Q: A tyrosine sits on a helix in the target site, among lysines, arginines and histidines. What does a nanobody need to fit a surface like that?

The target is an HTH arsR-type domain-containing protein from Streptosporangiales: MKDDEPYLLDDPDRLKALAHPMRRAMLTHLNVHGPATSTTLGELLGAKTGTTSYHLRQLEKYGFIEEIPERSTGRERWWRRAKVPRDLRLPTPDQVAPEDRAVLEEFHRVGYEEDRALFERFPAAYRADPGWARGSRGLARMTREELDAFYEEYIALLLRYSRPADEAPPDARPVHVRLFTLPADES

The starting nanobody is: DVQLVESGGGLVQPGGSLRLSCAASGFTNRQYALGWFRQAPGKEREFIGAIDVWMDDTLYADSEQGRFTISRDNSKNTLYLQMNSLRPEDTAVYYCAKLKERYLYIPGPEDYDYWGQGTLVTVSS

In silico complex, binder last:
Amino acid sequence: MKDDEPYLLDDPDRLKALAHPMRRAMLTHLNVHGPATSTTLGELLGAKTGTTSYHLRQLEKYGFIEEIPERSTGRERWWRRAKVPRDLRLPTPDQVAPEDRAVLEEFHRVGYEEDRALFERFPAAYRADPGWARGSRGLARMTREELDAFYEEYIALLLRYSRPADEAPPDARPVHVRLFTLPADES
Amino acid sequence: DVQLVESGGGLVQPGGSLRLSCAASGFTNRQYALGWFRQAPGKEREFIGAIDVWMDDTLYADSEQGRFTISRDNSKNTLYLQMNSLRPEDTAVYYCAKLKERYLYIPGPEDYDYWGQGTLVTVSS
């Protein structure tokens, strides 16, 4: 699959694998910090060795991580994020079978909790470094067609900067970016 | 509340087979794990294996020799333990239990927060 093509994550087993806070935290760590050992990931999560191994095996089974065999000598196993399409999209409920909608709902519930926790960190991060932690508030007036176009323009802009670490300038830092829109005329 | 009720225990001859059931209720979603333990007379509870209901995946104790199989029937919310090639040393009270955490690992008894009453299995001539 080409890096620039949109990829729809609609496989219910892959969604189930990501509907778990600990597995998502492992993926985030690998995405932000690069390869890590089972030991490092277990310490990050405060988890027993067996728990860590179980989650890593589930992520590997469904294609989200891969072992780095040339670094996994002796007892330490090294993991990296598997290569994924840069434009990864989530299905709407209509794009999954009715029996899989509960899986999609749980996937989103875990993601919404992560977004809430991330936003709760923002005020302190802004006080510490307003050059890196930035926010914006605005009200737009859009037709649905204009919102669709705005969203695609936003994704295109984000993808321009969603390059691997080895293709980025040496002083680049990973930055969390989130976008939400809501109708302002509803309670 | 979570409730676990074991059944299917009894007397069986060496080399025989037996299937235990655990009827589970009181769960609000499918993000949990259930396990089987046994306790022989005078011994501590011993982990047999567990199933992650969400991922539909099983984990067995390192000492397990392939004679026992864990499965479930989601339509009846029932966990099974199929035991084959039974030996007198398998005589024990068998327990179904719910893992405290929403993920599967090799646990001690302190890692489970709900236990069934147990069902006795006796393997004897």
């Amino acid at each position: 699959m080409k890096d620039d093509e949109p990829y729809l994550l609609d496989d219910p087993d892959r969604l189930k694998a990501l509907a778990h806070p600990m597995r998502r935290a492992m993926l985030t760590h690998l995405n932000v910090h690069g390869p890590a050992t089972s030991t490092t990931l277990g310490e990050l999560l405060g988890a027993k060795t067996g728990t860590t191994s179980y989650h890593l095996r589930q992520l590997e089974k469904y294609g989200f991580i891969e072992e780095i065999p040339e670094r996994s000598t002796g007892r330490e196993r090294w993991w990296r994020r598997a290569k994924v399409p840069r434009d990864l999209r989530l299905p709407t409920p209509d794009q999954v079978a009715p029996e899989d909608r509960a899986v999609l709902e749980e996937f989103h519930r875990v993601g919404y909790e992560e977004d809430r926790a991330l936003f709760e960190r923002f005020p302190a991060a802004y006080r510490a470094d307003p050059g890196w932690a930035r926010g914006s508030r605005g009200l737009a007036r859009m037709t649905r067609e204009e919102l669709d176009a705005f969203y695609e323009e936003y994704i295109a802009l984000l993808l321009r900067y969603s390059r691997p670490a080895d293709e980025a300038p040496p002083d680049a830092r990973p930055v969390h970016v989130r976008l939400f829109t809501l109708p302002a005329d509803e309670s | 509340d979570v409730q676990l009720v074991e059944s299917g225990g009894g007397l069986v001859q060496p080399g025989g087979s037996l299937r235990l059931s655990c009827a589970a209720s009181g769960f609000t979603n499918r993000q949990y794990a259930l396990g089987w333990f046994r306790q022989a007379p005078g011994k501590e509870r011993e982990f047999i294996g567990a199933i992650d209901v969400w991922m539909d995946d099983t984990l067995y104790a390192d000492s397990e020799q392939g004679r026992f199989t864990i499965s479930r029937d989601n339509s009846k919310n029932t966990l099974y333990l199929q035991m084959n090639s039974l030996r007198p040393e398998d005589t024990a009270v068998y327990y179904c239990a719910k893992l405290k955490e929403r993920y599967l690992y090799i646990p001690g008894p302190e890692d489970y927060d709900y236990w069934g009453q147990g069902t006795l299995v006796t393997v004897s001539s």

A: Swaps in its binding loops, the CDRs, address that. Each variant is compared with the reference, the best design so far. Every structure and every verdict on binding comes from prediction, not measurement. Numbering runs sequentially along each chain and follows no antibody scheme.

Q: What comes of Met55 to Phe in CDR2, with Tyr103 to Gly in CDR3?

A: The pair is predicted to weaken binding. Neither the start nor this variant can be placed reliably on the target, so no contacts explain why.

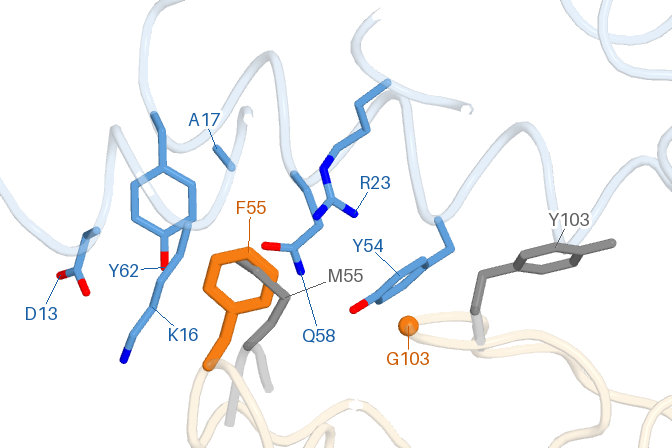
Met55 to Phe and Tyr103 to Gly, with old side chains gray, new ones orange, and target residues, including Lys16, Tyr54 and Tyr62, blue. Dashes in these pictures mark polar contacts in a single prediction; the text follows the consensus of the predictions, so the two can differ.

Q: And Met55 to Asp alone?

A: That is also predicted to weaken binding, so the start remains the reference. A flexible, nonpolar side chain becomes short and charged, but the pose is again too uncertain to interpret.

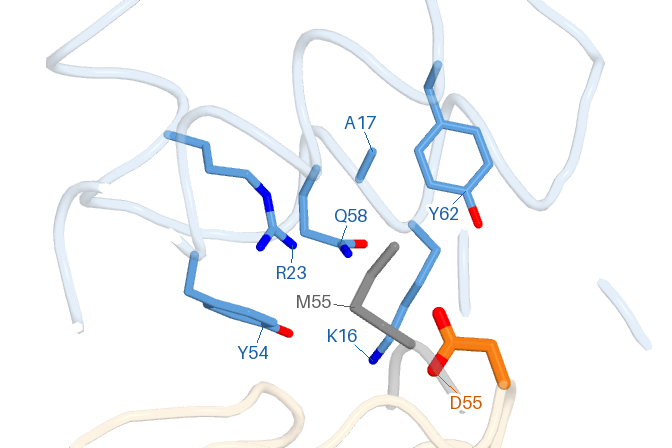
Met55 to Asp, with target Lys16, Arg23 and Tyr62.

Q: What about Pro107 to Asp in CDR3?

A: It is predicted to strengthen binding greatly, and becomes the reference. A credible pose now appears, with Asp107 against target Lys48 and Gly50, hydrogen bonding to Thr51 and the Gly50 backbone. A target helix begins here, and its first turn probably welcomes a negatively charged hydrogen bond acceptor, which proline's ring cannot supply.

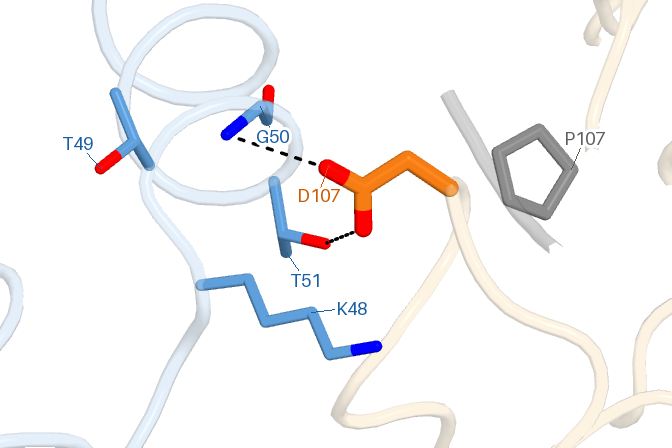
Pro107 to Asp, with target Lys48, Gly50 and Thr51.

Q: How do Tyr105 to Met and Gly108 to Ser fare in that loop?

A: Together they are predicted to strengthen binding, and both join the reference. Tyr105 lies against target Ala47 and Lys48 and hydrogen bonds to the Gly46 backbone. Met105 instead meets target Met22 and Ala47, plausibly a better nonpolar match. Position 108 only grazes target Lys48 either way. The gain comes despite lost contacts, including binder Glu110's salt bridge to that lysine, and neither swap can be credited alone.

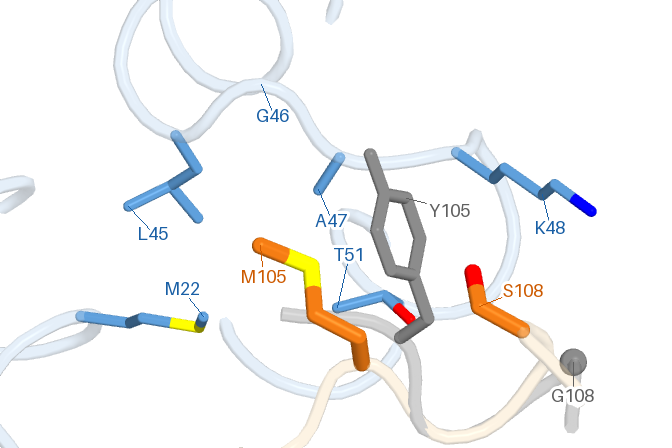
Tyr105 to Met and Gly108 to Ser, with target Met22, Ala47 and Lys48.

Q: What happens with Met105 to Leu plus Asp107 to Tyr?

A: Predicted binding weakens sharply. Leu105 rests on target Lys48 instead of Met22 and Ala47, while Tyr107 skims the helix start without aspartate's hydrogen bonds. Binder Arg102 also loses its salt bridge to target Glu106. Either swap could be responsible.

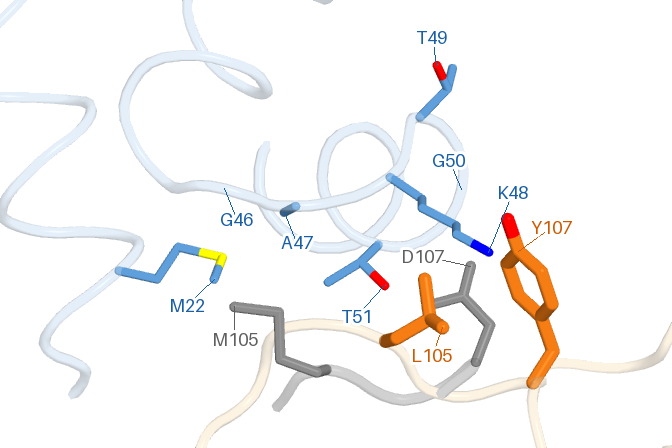
Met105 to Leu and Asp107 to Tyr, with target Met22, Lys48 and Thr51.

Q: And Leu59 to Tyr in CDR2, with Asp107 to Trp?

A: This pair is predicted to weaken binding greatly. In the reference, Leu59 lies against target Gly50 and Tyr54, and Asp107 holds the helix start. The variant has no dependable pose. The larger rings may crowd that area, though their effects cannot be separated.

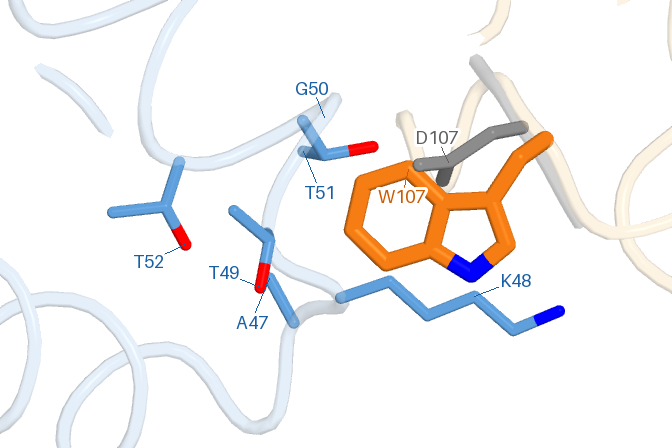
Asp107 to Trp, with the variant laid onto the reference pose beside target Lys48, Gly50 and Thr51.

Q: What does Met105 to Gly do?

A: It is expected to weaken binding by a wide margin. Glycine gives up target Met22 and Ala47 and merely brushes Thr51. Over in CDR2, Trp54 loses its hydrogen bond to target Lys16, and Met55 trades target Arg23 for Gln58. Methionine's packing at 105 therefore seems to help seat both loops.

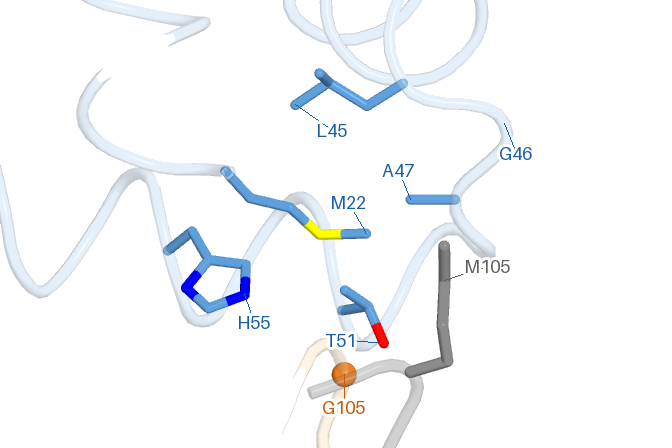
Met105 to Gly, with target Met22, Ala47 and Thr51.

Q: How about Trp54 to Ser in CDR2?

A: Much weaker binding is predicted. Trp54 spans target Lys16, Ala19, Val103 and Glu106 and hydrogen bonds to the Lys16 backbone, whereas serine only grazes target Lys61. The pose moves, and binder Met55 leaves target Lys16, Ala17 and Arg23. New contacts from binder Asp62 apparently cannot make up for the broad ring.

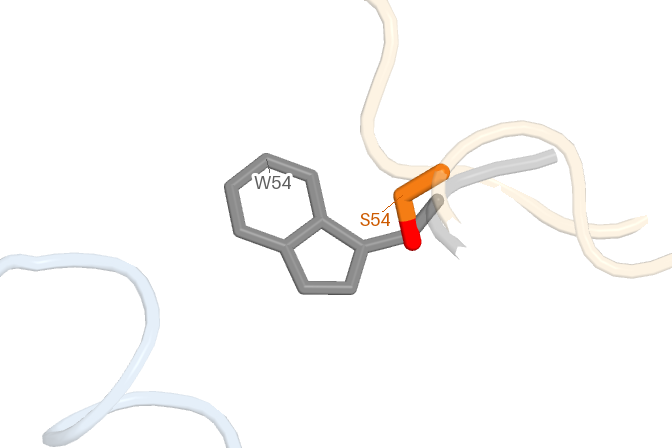
Trp54 to Ser, with the old binder laid onto the new pose and no target residue near enough to draw.

Q: And Ile106 to Asn in CDR3?

A: The swap is predicted to weaken binding severely. Ile106 leans on target Tyr54, the helix tyrosine, while its backbone hydrogen bonds to target Thr51. Asparagine touches Thr51 but keeps neither interaction, and binder Asp107 loses its bond to target Gly50. A nonpolar side chain against the ring probably keeps this stretch aligned.

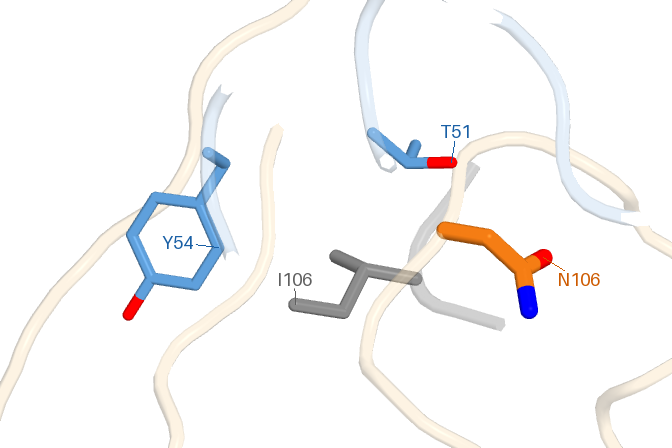
Ile106 to Asn, with target Thr51 and Tyr54.

Q: What is the result of Trp54 to Ala?

A: Alanine is predicted to weaken binding. As with serine, the ring's contacts vanish and the binder shifts, with its Met55 now meeting target Gln58 and Lys61. Polar and nonpolar small residues both fall short, which suggests that lost size matters.

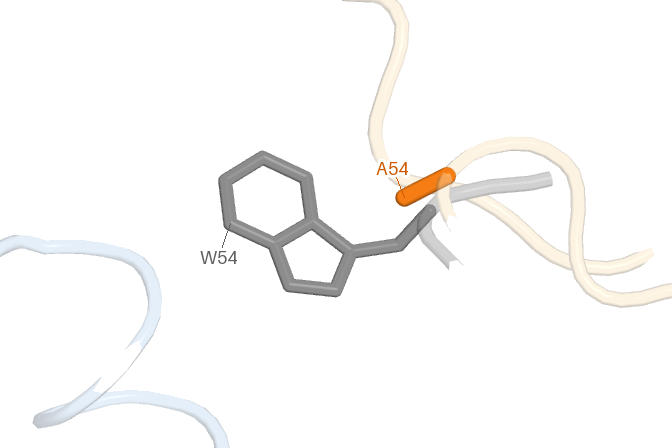
Trp54 to Ala, with the old binder laid onto the new pose and no target residue within drawing range.

Q: What about Asp52 to Gly, also in CDR2?

A: Modelled binding weakens greatly. Asp52 touches and hydrogen bonds to target Tyr54, and with glycine there is no trustworthy pose. Losing that bond, or loosening the loop, could be the cause.

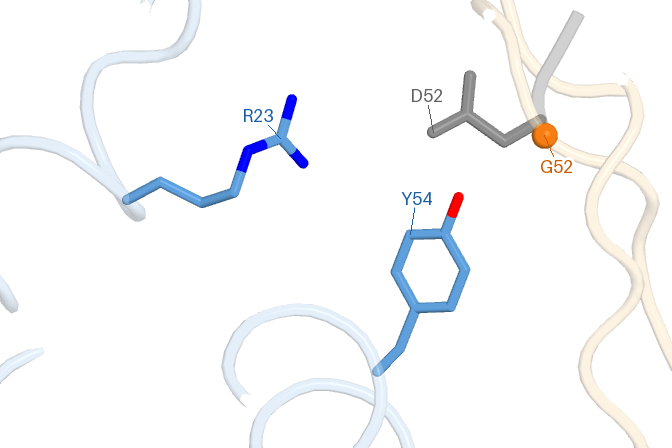
Asp52 to Gly, with the variant laid onto the reference pose beside target Arg23 and Tyr54.

Q: How does Tyr103 to Asp with Leu104 to Tyr turn out in CDR3?

A: The pair is predicted to strengthen binding, and both enter the reference. Leu104 only skims target Met22, Thr51 and His55. Tyr104 settles against target His20 and Met22, with its backbone hydrogen bonding to His55. Position 103 goes from no stable contact to grazing target His20. Binder Asp57 also gains contact with target Tyr54, and binder Asp107 adds a backbone bond to target Thr51. The ring at 104 may fill the space better, but no variant isolates it.

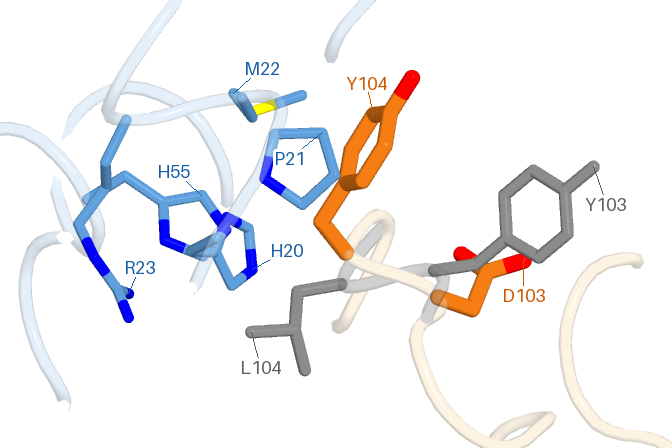
Tyr103 to Asp and Leu104 to Tyr, with target His20, Met22 and His55.

Q: And Trp54 to Leu on this reference?

A: Leucine is predicted to weaken binding greatly. It still touches target Lys16, but loses the hydrogen bond and no longer reaches Ala19, Val103 or Glu106. A new salt bridge from binder Asp57 to target Arg57 does not compensate. Being hydrophobic seems insufficient without tryptophan's breadth and ring NH.

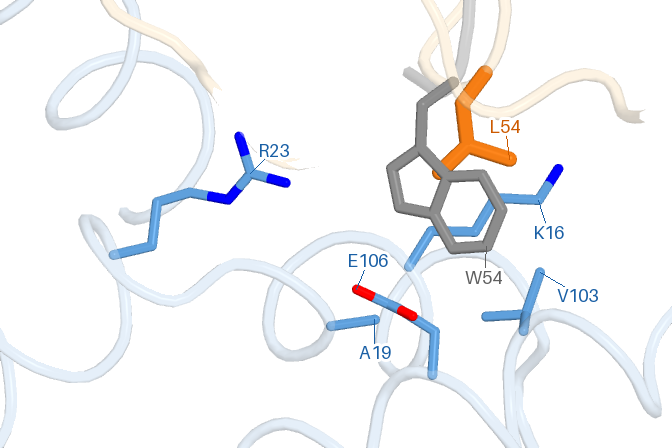
Trp54 to Leu, with target Lys16, Ala19, Val103 and Glu106.

Q: What does Met55 to Phe do by itself?

A: The prediction is much weaker binding. Met55 fits among target Lys16, Ala17, Arg23 and Tyr62, and phenylalanine exchanges Arg23 for Gln58. Binder Trp54 loses its hydrogen bond to the target Lys16 backbone, bonding to that residue through its own backbone instead, and binder Asp57 comes off target Tyr54. The rigid ring probably disturbs neighbors that flexible methionine accommodates.

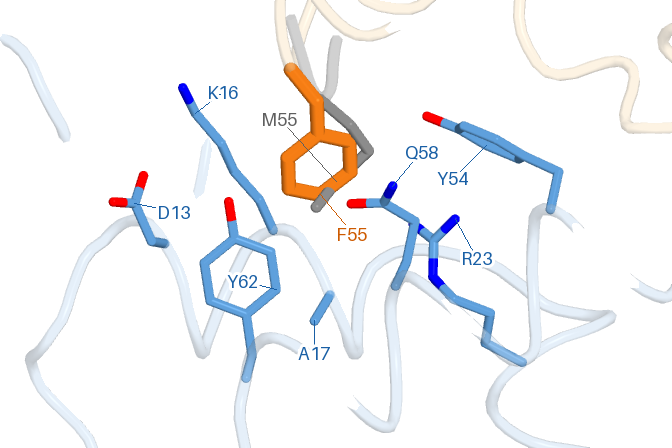
Met55 to Phe, with target Lys16, Arg23, Gln58 and Tyr62.

Q: And Asp107 to Gly?

A: It is predicted to weaken binding sharply. Aspartate's hydrogen bonds with target Lys48, Gly50 and Thr51 disappear, and glycine makes no lasting contact. The pose shifts, pulling binder Leu59 off target Gly50. Binder Asp111 gains a salt bridge with target Lys48, so nearby negative charge alone appears to be no substitute.

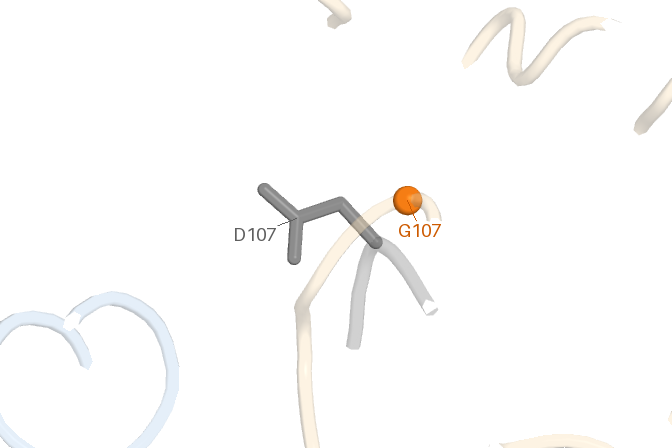
Asp107 to Gly, with the old binder laid onto the new pose and no target residue close enough to show.

Q: Which design comes out best overall?

A: The one carrying Tyr103 to Asp, Leu104 to Tyr, Tyr105 to Met, Pro107 to Asp and Gly108 to Ser. It is predicted to bind far more strongly than the start, with a confidently modelled interface.

Its sequence is: DVQLVESGGGLVQPGGSLRLSCAASGFTNRQYALGWFRQAPGKEREFIGAIDVWMDDTLYADSEQGRFTISRDNSKNTLYLQMNSLRPEDTAVYYCAKLKERDYMIDSPEDYDYWGQGTLVTVSS

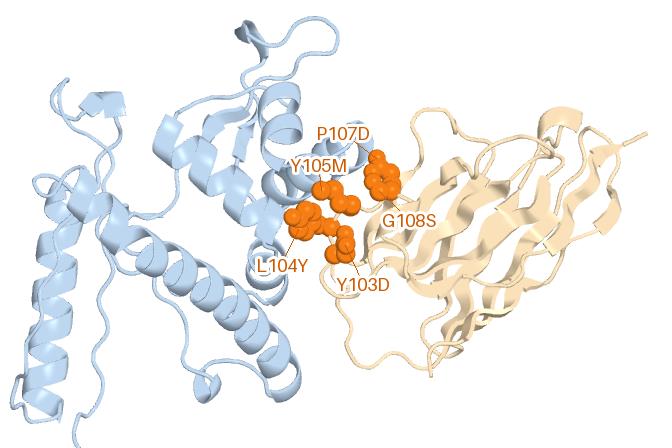
The whole final complex, with the target pale blue, the binder pale orange and side chains that differ from the start as orange spheres.

Q: So what does this target want from a binder?

A: In CDR3, the predictions favor aspartate at 107, hydrogen bonding to the helix start at target Gly50 and Thr51. Beside it they favor nonpolar Ile106 against target Tyr54, and Met105 reaching target Met22 and Ala47. Tyr104 against target His20 and Met22 is supported only together with binder Asp103.

In CDR2, they favor broad, aromatic Trp54 spanning target Lys16 and Val103, flexible Met55 among target Ala17, Arg23 and Tyr62, and Asp52 hydrogen bonding to target Tyr54.

They argue against shrinking binder position 54, putting Phe or Asp at 55, placing polar Asn at 106, or cutting 52, 105 or 107 down to glycine. Large rings at 107 also look unfavorable, although they appear only alongside other swaps.